Target, a type II toxin-antitoxin mRNA interferase toxin of the RelE/StbE family from Hyphomicrobiales: MPTRTRTAVYPCATSGKSSALNISFTADALADLENIHGFISEHDRQSAQNTIARILQSIAMLEQFPLIGRPGRVRSTRELTIPGLPYFAVYRIASETEVDVIGVLHTRMIYPRQDH

Starting design, a 93-residue minibinder: MAAAEALLENYEEFLDRLEGDPEVEIIEADPHDRPPPPDARGYDYSITVRVGGLRVTGYFRRPPPEARRRRIRLLLLVAALLRAERARRRRRQ

Structure prediction before any mutation:
């Protein structure tokens, strides 16, 4: 007997200030942040630190505006372009109270790997 | 000098204070209570940190004990930076 699956519901953060949206990160997304910092640090440690902060500033907007990203290349995901930087965050709206960040990628990276 | 360690080194003293802060909560749990992310890569536990009312969860494969602290510190940093942005938005309102 299949478990009842909740229909995809996009939480509307603009409808209330009630519950804080929980933001989660996969291990891959956290590694992406560390790798971005490491790559930039080879040239300028302060720029690397600022870049991580700006990426997280954009991700923080998902707390109130979870639909701000565009529908993603992977089904059930969305993509949030990081303003002024060549990066985008891949995320999923997991429930009315949770957003999962599953990657932070350079805009020139192939994502996902797909047959053309 | 691993690239991952450079990020946490920038915040070493700050993270030391956060780890010792009695208002910071660190919760480790089996992720079976939550649906896995679509691109989850075989994770089997989670760590949730709470910093000033903000909750951030990381999904991992269960690490050896020496990697555990590094992951907690990374989540604390992420939580602190997200919290700082929430405060900036409130100030602009």
């Amino acid at each position: 007997m299949p478990t009842r699956t909740r229909t995809a519901v996009y939480p509307c953060a603009t409808s209330g200030k009630s519950s804080a949206l929980n933001i989660s990160f996969t291990a891959d997304a956290l590694a992406d942040l560390e790798n971005i910092h490491g790559f930039i640090s080879e040239h300028d440690r302060q720029s690397a630190q600022n870049t991580i902060a700006r990426i997280l500033q954009s991700i923080a907007m998902l707390e109130q505006f979870p639909l701000i990203g565009r529908p993603g290349r992977v089904r059930s995901t969305r993509e949030l372009t990081i303003p002024g930087l060549p990066y985008f965050a891949v995320y999923r709206i997991a429930s009315e109270t949770e957003v999962d960040v599953i990657g932070v990628l350079h805009t020139r990276m192939i994502y996902p790997r797909q047959d053309h | 000098m691993a690239a991952a360690e450079a990020l946490l080194e920038n915040y070493e003293e700050f993270l030391d204070r956060l780890e010792g802060d009695p208002e910071v909560e660190i919760i480790e749990a089996d992720p079976h209570d939550r649906p896995p992310p679509p691109d989850a890569r075989g994770y089997d536990y989670s760590i949730t940190v709470r910093v000033g009312g903000l909750r951030v969860t990381g999904y991992f494969r269960r690490p050896p004990p020496e990697a555990r602290r590094r992951r907690i510190r990374l989540l604390l940093l992420v939580a602190a930076l997200l919290r700082a942005e929430r405060a900036r938005r409130r100030r602009r309102q």

The site combined an exposed strand edge with a helical face. The binder's third strand paired with the backbone of target I23, F25 and A27. Its second helix covered target F25, L30, L56 and A60, a nonpolar patch flanked by target E34 and E63. Its first helix lay against target E34, H37, R45 and Q49, while a proline-rich loop reached target R92, E98 and I102.

All structures and binding effects described here were predicted, not measured. Each variant was built on and compared with the parent, meaning the best design up to that point.

## Variant 1: P31E/G58A/E85A

In the starting design, loop residue P31 had no stable target contact, G58 in the third strand grazed target F25, and E85 in the second helix rested on target Q57 and A60. The variant was strongly disfavored by the calculation. No reliable binding mode emerged, so contacts could not explain the result, although a methyl group at position 58 may have crowded the paired strands.

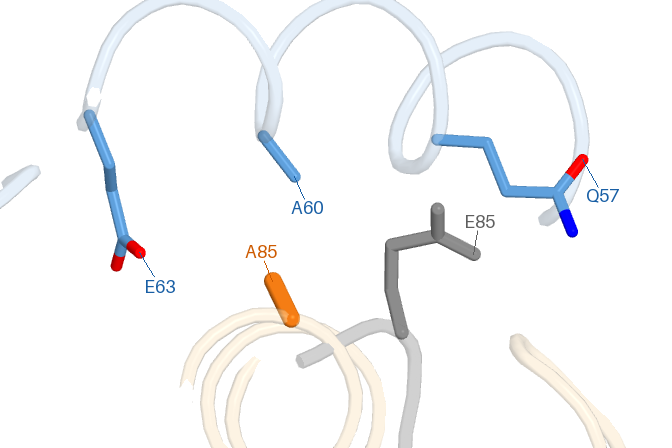
E85A beside target Q57, A60 and E63, with the old side chain gray, the new one orange and target residues blue. Dashes in these pictures mark polar contacts in a single prediction; the text follows the consensus of the predictions, so the two can differ.

## Variant 2: R34A/Y59I/L82I

Binder R34 formed a salt bridge with target E98, while strand residue Y59 hydrogen-bonded to that carboxylate and lay on target S24. In the second helix, L82 covered target F25, L56 and A60. The modelled interface deteriorated. I59 preserved the backbone pairing, but both links to target E98 vanished, and I82 met target I23, A60 and E63 in a shifted pose. Either the lost polar bonds or the altered packing could have been responsible.

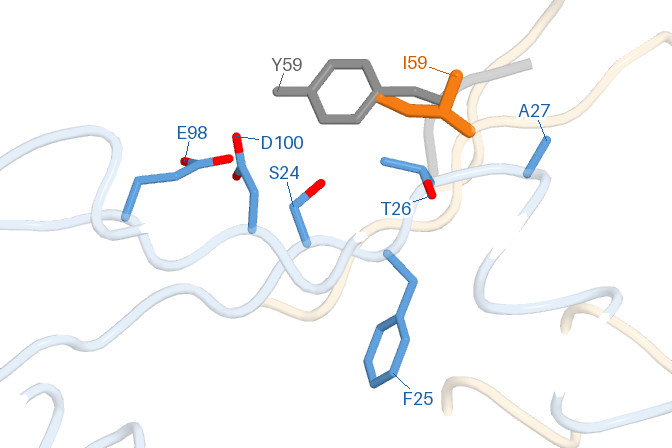
Y59I among target S24, F25, A27 and E98.

## Variant 3: L7I/R86H/R89L

L7 in the first helix lay against target E34 and H37, and binder R86 and R89 both paired with target E63. These replacements were predicted to be highly deleterious. H86 still hydrogen-bonded to target E63, and L89 brushed target Q57 and M61. I7 lost contact, and binder N10 gave up its bonds to target H37 and R45, suggesting that a β-branched residue seated the first helix poorly.

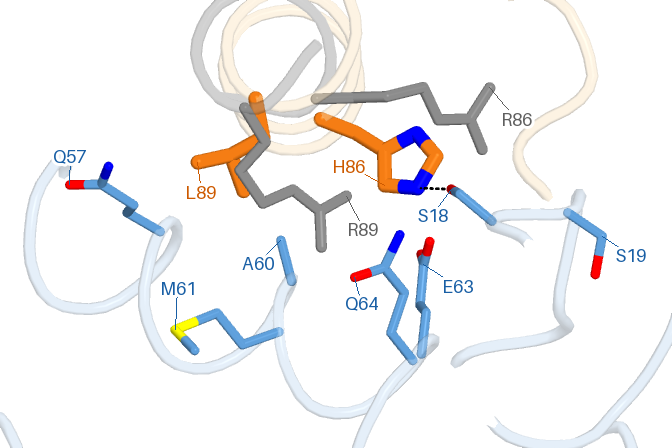
R86H and R89L near target Q57, M61 and E63.

## Variant 4: P36L/D39R/G58L

In the binder loop, the P36 backbone hydrogen-bonded to target R92 and D39 touched target I102; strand residue G58 skimmed target F25. The calculation heavily disfavored the variant and could not place it with confidence. The cause remained uncertain, but both enlargements of G58 had now accompanied this result, consistent with little room there.

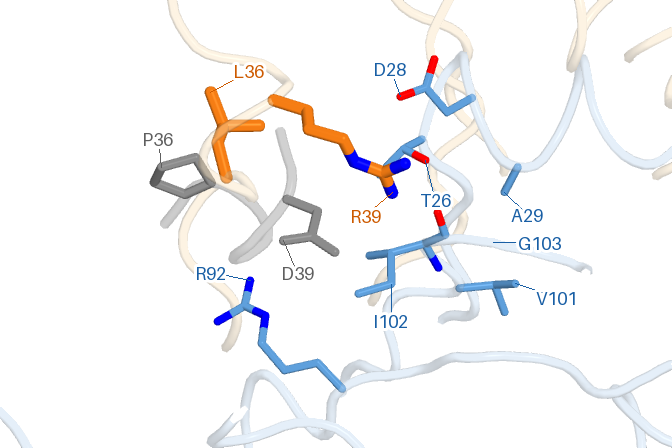
D39R and P36L near target R92 and I102, with the variant laid onto the parent's pose.

## Variant 5: N10L/R70Y/R89T

N10 in the first helix hydrogen-bonded to target H37 and R45. Binder R70 and R89 made salt bridges with target E34 and E63, respectively. The modelled interface deteriorated sharply. L10 only packed against target Q49, Y70 offered target E34 a hydrogen bond in place of an ion pair, and T89 had no lasting contact. Leucine's side chain cannot hydrogen-bond, so it probably suited its polar surroundings poorly, though the lost charge at position 70 may also have mattered.

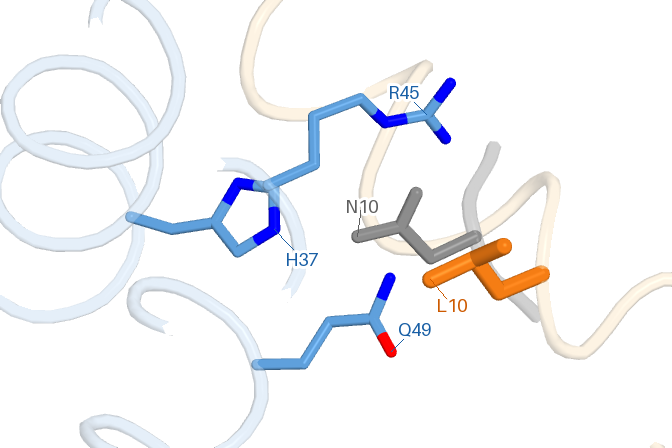
N10L facing target H37, R45 and Q49.

## Variant 6: R34A/L75F/R89V

Binder R34 and R89 paired with target E98 and E63, respectively, and L75 in the second helix rested on target L30. A large deleterious effect was predicted. F75 still met target L30, but both salt bridges were gone and the binder shifted, its first helix losing contacts with target H37. As in variant 2, removal of R34 coincided with displacement, suggesting that it helped position the binder.

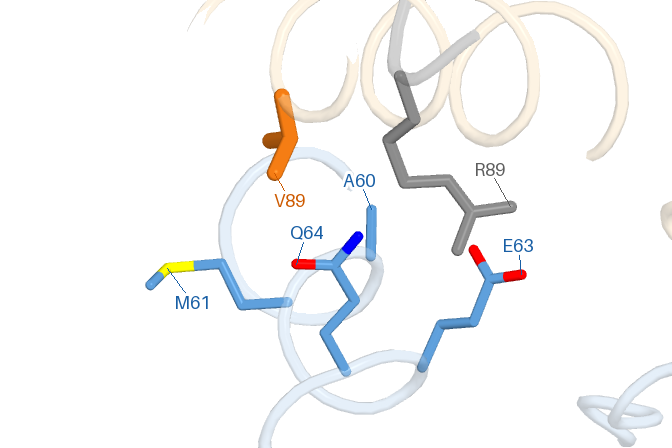
R89V near target E63 and Q64.

## Variant 7: A6S/R41D/L75R

A6 in the first helix lightly touched target H37, loop residue R41 had no steady partner, and L75 contacted target L30. This set was strongly disfavored by the calculation. Without a dependable pose there were no new contacts to interpret, but the cost of placing a charge against a nonpolar patch was a plausible cause.

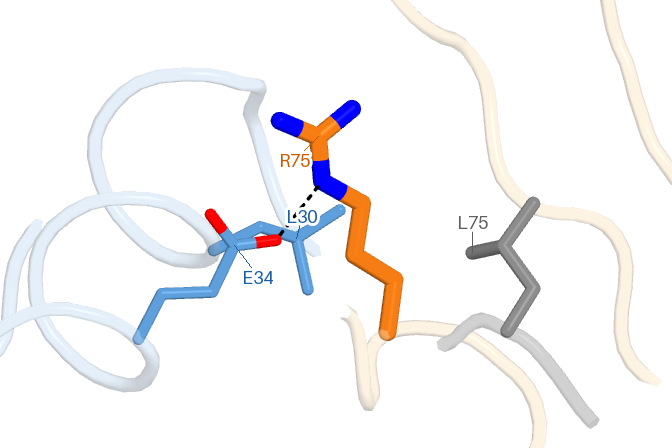
L75R beside target L30 and E34.

## Variant 8: D39V/L82I/E85K

Binder D39 touched target I102, L82 covered target F25, L56 and A60, and E85 lay on target Q57 and A60. The combination was predicted to be deleterious. V39 made only glancing contacts, K85 met target A60 and M61, and the pose shifted. As in variant 2, I82 exchanged target F25 and L56 for target I23 and E63, suggesting that leucine's shape better fitted the hydrophobic center.

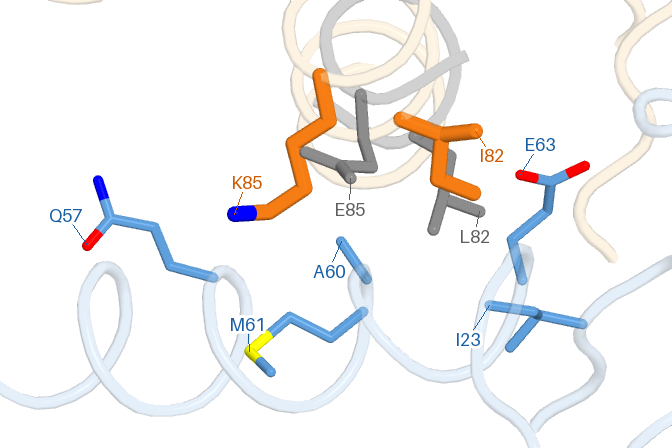
L82I and E85K near target I23, A60, M61 and E63, with the parent laid onto the new pose.

## Variant 9: N10D/E85S/R89P

Binder N10 hydrogen-bonded to target H37 and R45, E85 rested on target Q57 and A60, and R89 paired with target E63. The modelled interface improved, and this variant became the parent. D10 formed a salt bridge with target R45 and hydrogen bonds with target H37 and Q49. S85 stayed against target Q57, while P89 had no stable contact.

Aspartate is about the size of asparagine but adds a charge complementary to arginine. That was the likeliest source of the gain, although no variant isolated it. The salt bridge from R89 appeared dispensable.

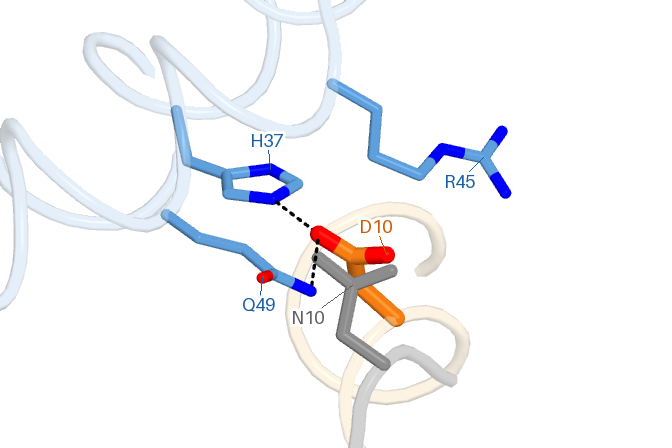
N10D facing target H37, R45 and Q49.

## Variant 10: R55P/R61Y/L74F

In the new parent, strand residue R55 grazed target N22 and I23, loop residue R61 lacked a steady partner, and L74 in the second helix lay on target L30 and E34. The calculation disfavored the variant by a wide margin. P55 met target N22, Y61 remained unengaged, and F74 additionally reached target L33, while binder F60 lost target A27. The larger ring may have disturbed neighboring packing.

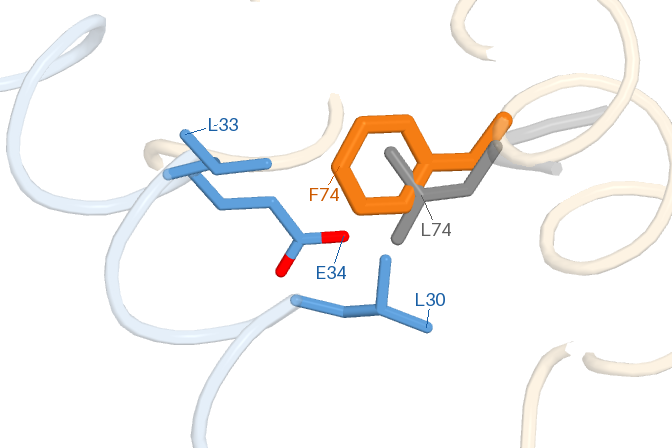
L74F against target L30, L33 and E34.

## Variant 11: A3V/L75M/R86P

Binder A3 skimmed target E34 and G38, L75 rested on target L30, and R86 touched target A60 and formed a salt bridge with target E63. The replacements were predicted to be neutral and were not carried forward. V3 packed against target E34 and N35, M75 kept target L30, and P86 lost contact. Flexible, nonpolar methionine seemed an adequate substitute for leucine. The salt bridge either mattered little or was offset by gains, including a backbone bond between binder R55 and target I23.

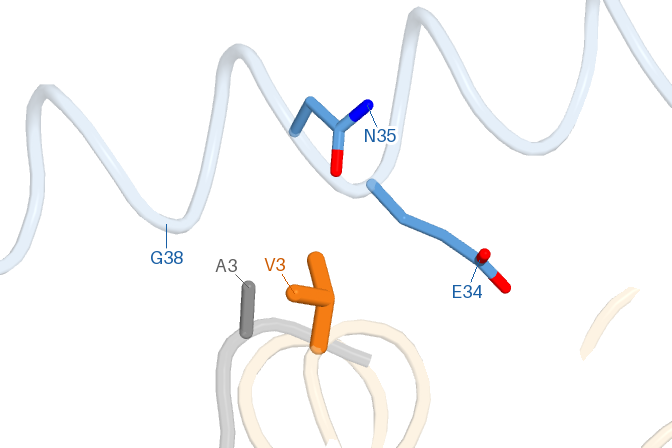
A3V near target E34, N35 and G38.

## Variant 12: Y11I/F60H/L81V

Y11 in the first helix contacted target Q49, strand residue F60 covered target A27 and L30, and L81 in the second helix met target L56. A marked deterioration of the modelled interface followed. I11 and V81 kept those partners, but H60 lost target L30, and the pose shifted, costing binder L7 and D10 contacts with target H37. Smaller or more polar side chains probably filled the interface less well.

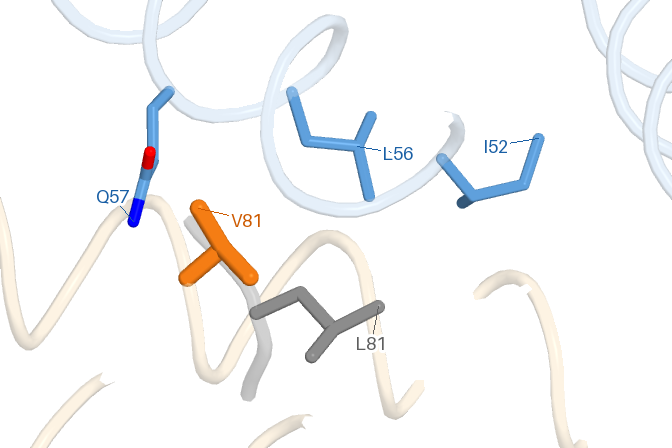
L81V beside target I52, L56 and Q57.

## Variant 13: L7W/Y11F/L74R

Binder L7 lay on target E34 and H37, Y11 on target Q49, and L74 on target L30 and E34. The variant was predicted to be strongly deleterious. W7 extended to target L33 and I52, F11 scarcely reached target Q49, and R74 gained a salt bridge with target E34 but left target L30. The new ion pair apparently did not repay the lost nonpolar packing, and the bulky indole may have added strain.

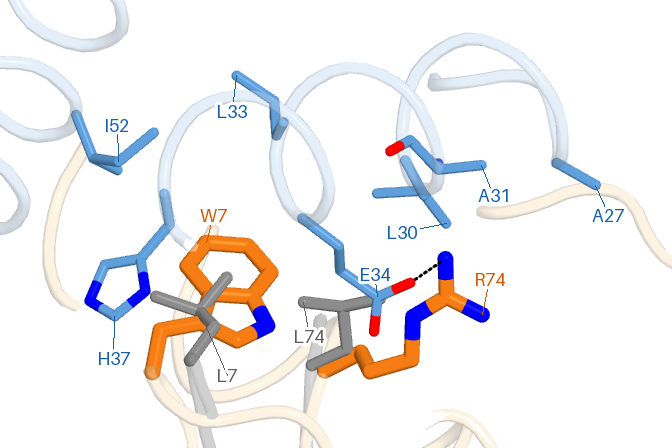
L7W and L74R among target L30, L33, E34, H37 and I52.

## Variant 14: A40G/R55P/R91A

Binder loop residues A40 and R91 had no stable target contacts, and R55 only brushed target N22 and I23. The calculation favored this variant, which became the parent. Contacts at these positions were essentially unchanged and did not explain the gain. Proline might have restrained the third strand in a useful conformation, but none of the replacements was tested alone.

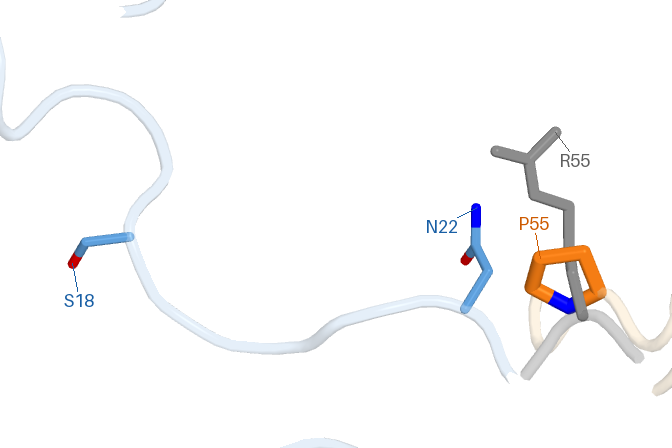
R55P near target S18 and N22.

## Variant 15: A2S/L74F/P89L

Binder A2 and P89 lacked steady partners, whereas L74 contacted target L30 and E34. The modelled interface deteriorated greatly. S2 stayed unengaged, L89 reached target M61, and F74 again added target L33. These extra contacts did not account for the loss, but a second poor result with L74F suggested that the position accommodated an aromatic ring badly.

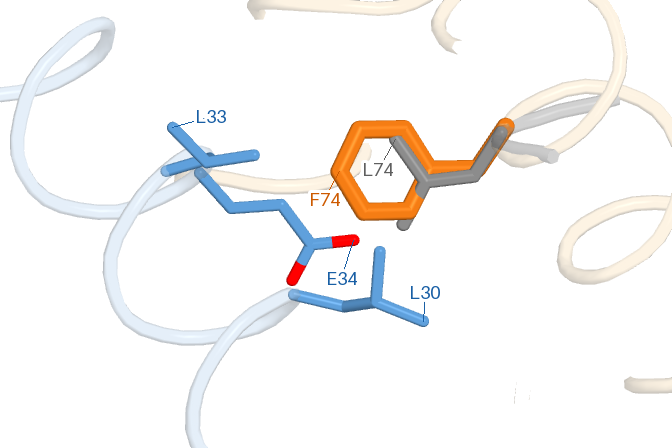
L74F beside target L30, L33 and E34.

## Variant 16: A3G/P36Y/L54Y

Binder A3, P36 and strand residue L54 made faint contacts with target G38, R92 and E63, respectively. The calculation showed no clear preference, and the parent was retained. G3 lost contact, Y36 lay on target T26, and Y54 hydrogen-bonded to target E63. These peripheral positions seemed to accept large side chains without net benefit.

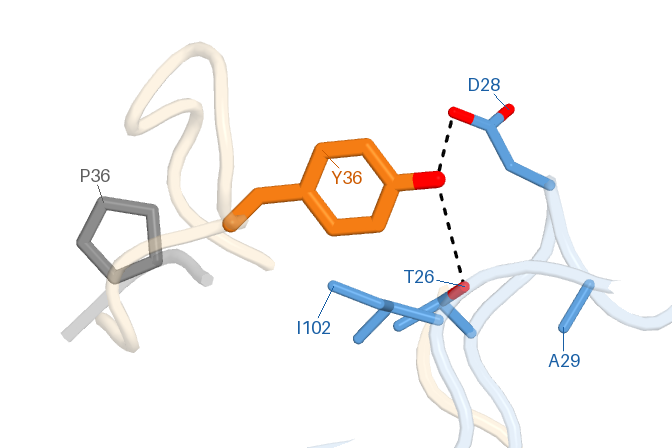
P36Y near target T26, D28, A29 and I102.

## Variant 17: A4L/L7A/Y11V

Along the first helix, A4 grazed target E34, L7 rested on target E34 and H37, and Y11 met target Q49. The predicted effect was severely deleterious. V11 kept its partner, but neither L4 nor A7 held a contact. The pose shifted, and binder D10 lost its bonds to target H37 and R45. As in variant 3, leucine at position 7 probably helped align residue 10, one helical turn away.

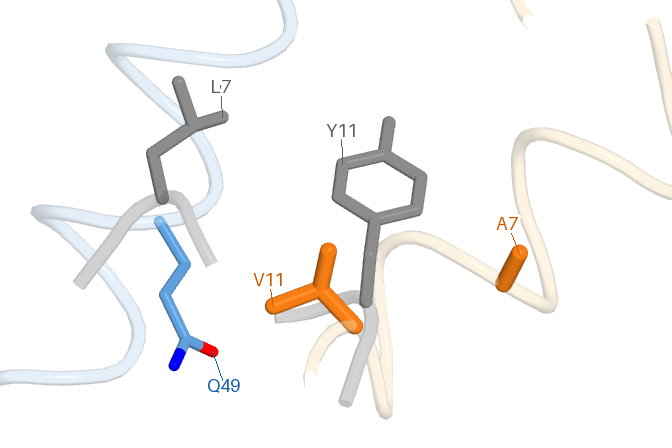
L7A and Y11V with target Q49, the parent laid onto the new pose.

## The resulting design

Variant 14 was the best overall. It carried N10D/A40G/R55P/E85S/R89P/R91A and was strongly favored by the calculation over the starting design.

Final sequence: MAAAEALLEDYEEFLDRLEGDPEVEIIEADPHDRPPPPDGRGYDYSITVRVGGLPVTGYFRRPPPEARRRRIRLLLLVAALLRASRARPRARQ

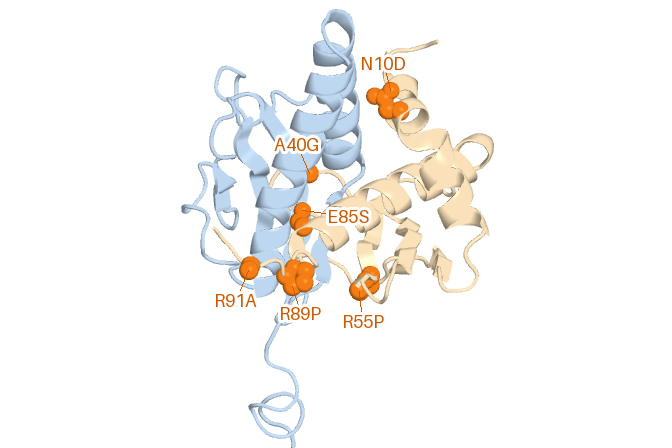
The final complex, with the target pale blue, the binder pale orange and side chains that differ from the start as orange spheres.

In this confidently modelled complex, the backbones of binder T57 and Y59 paired with the target strand edge. The predictions favored keeping glycine between them, with binder Y59 and R34 engaging target E98. Over target F25, L30 and L56, they favored a nonpolar surface built from binder F60, V78 and leucines at 74, 75, 81 and 82, with methionine tolerated at 75. Around it, they favored complementary charges: binder R70 against target E34, and binder D10 against target R45, supported by binder L7 and Y11.

Because replacements always came in groups, individual preferences remained inferences. The predictions argued against enlarging binder G58, replacing L7, putting arginine at 74 or 75, putting phenylalanine at 74, or introducing β-branching at 81 or 82. Binder positions 3, 36, 54, 86 and 89 appeared more permissive. Overall, they favored a closely fitted hydrophobic center with matched polar partners at its rim over simply adding contacts.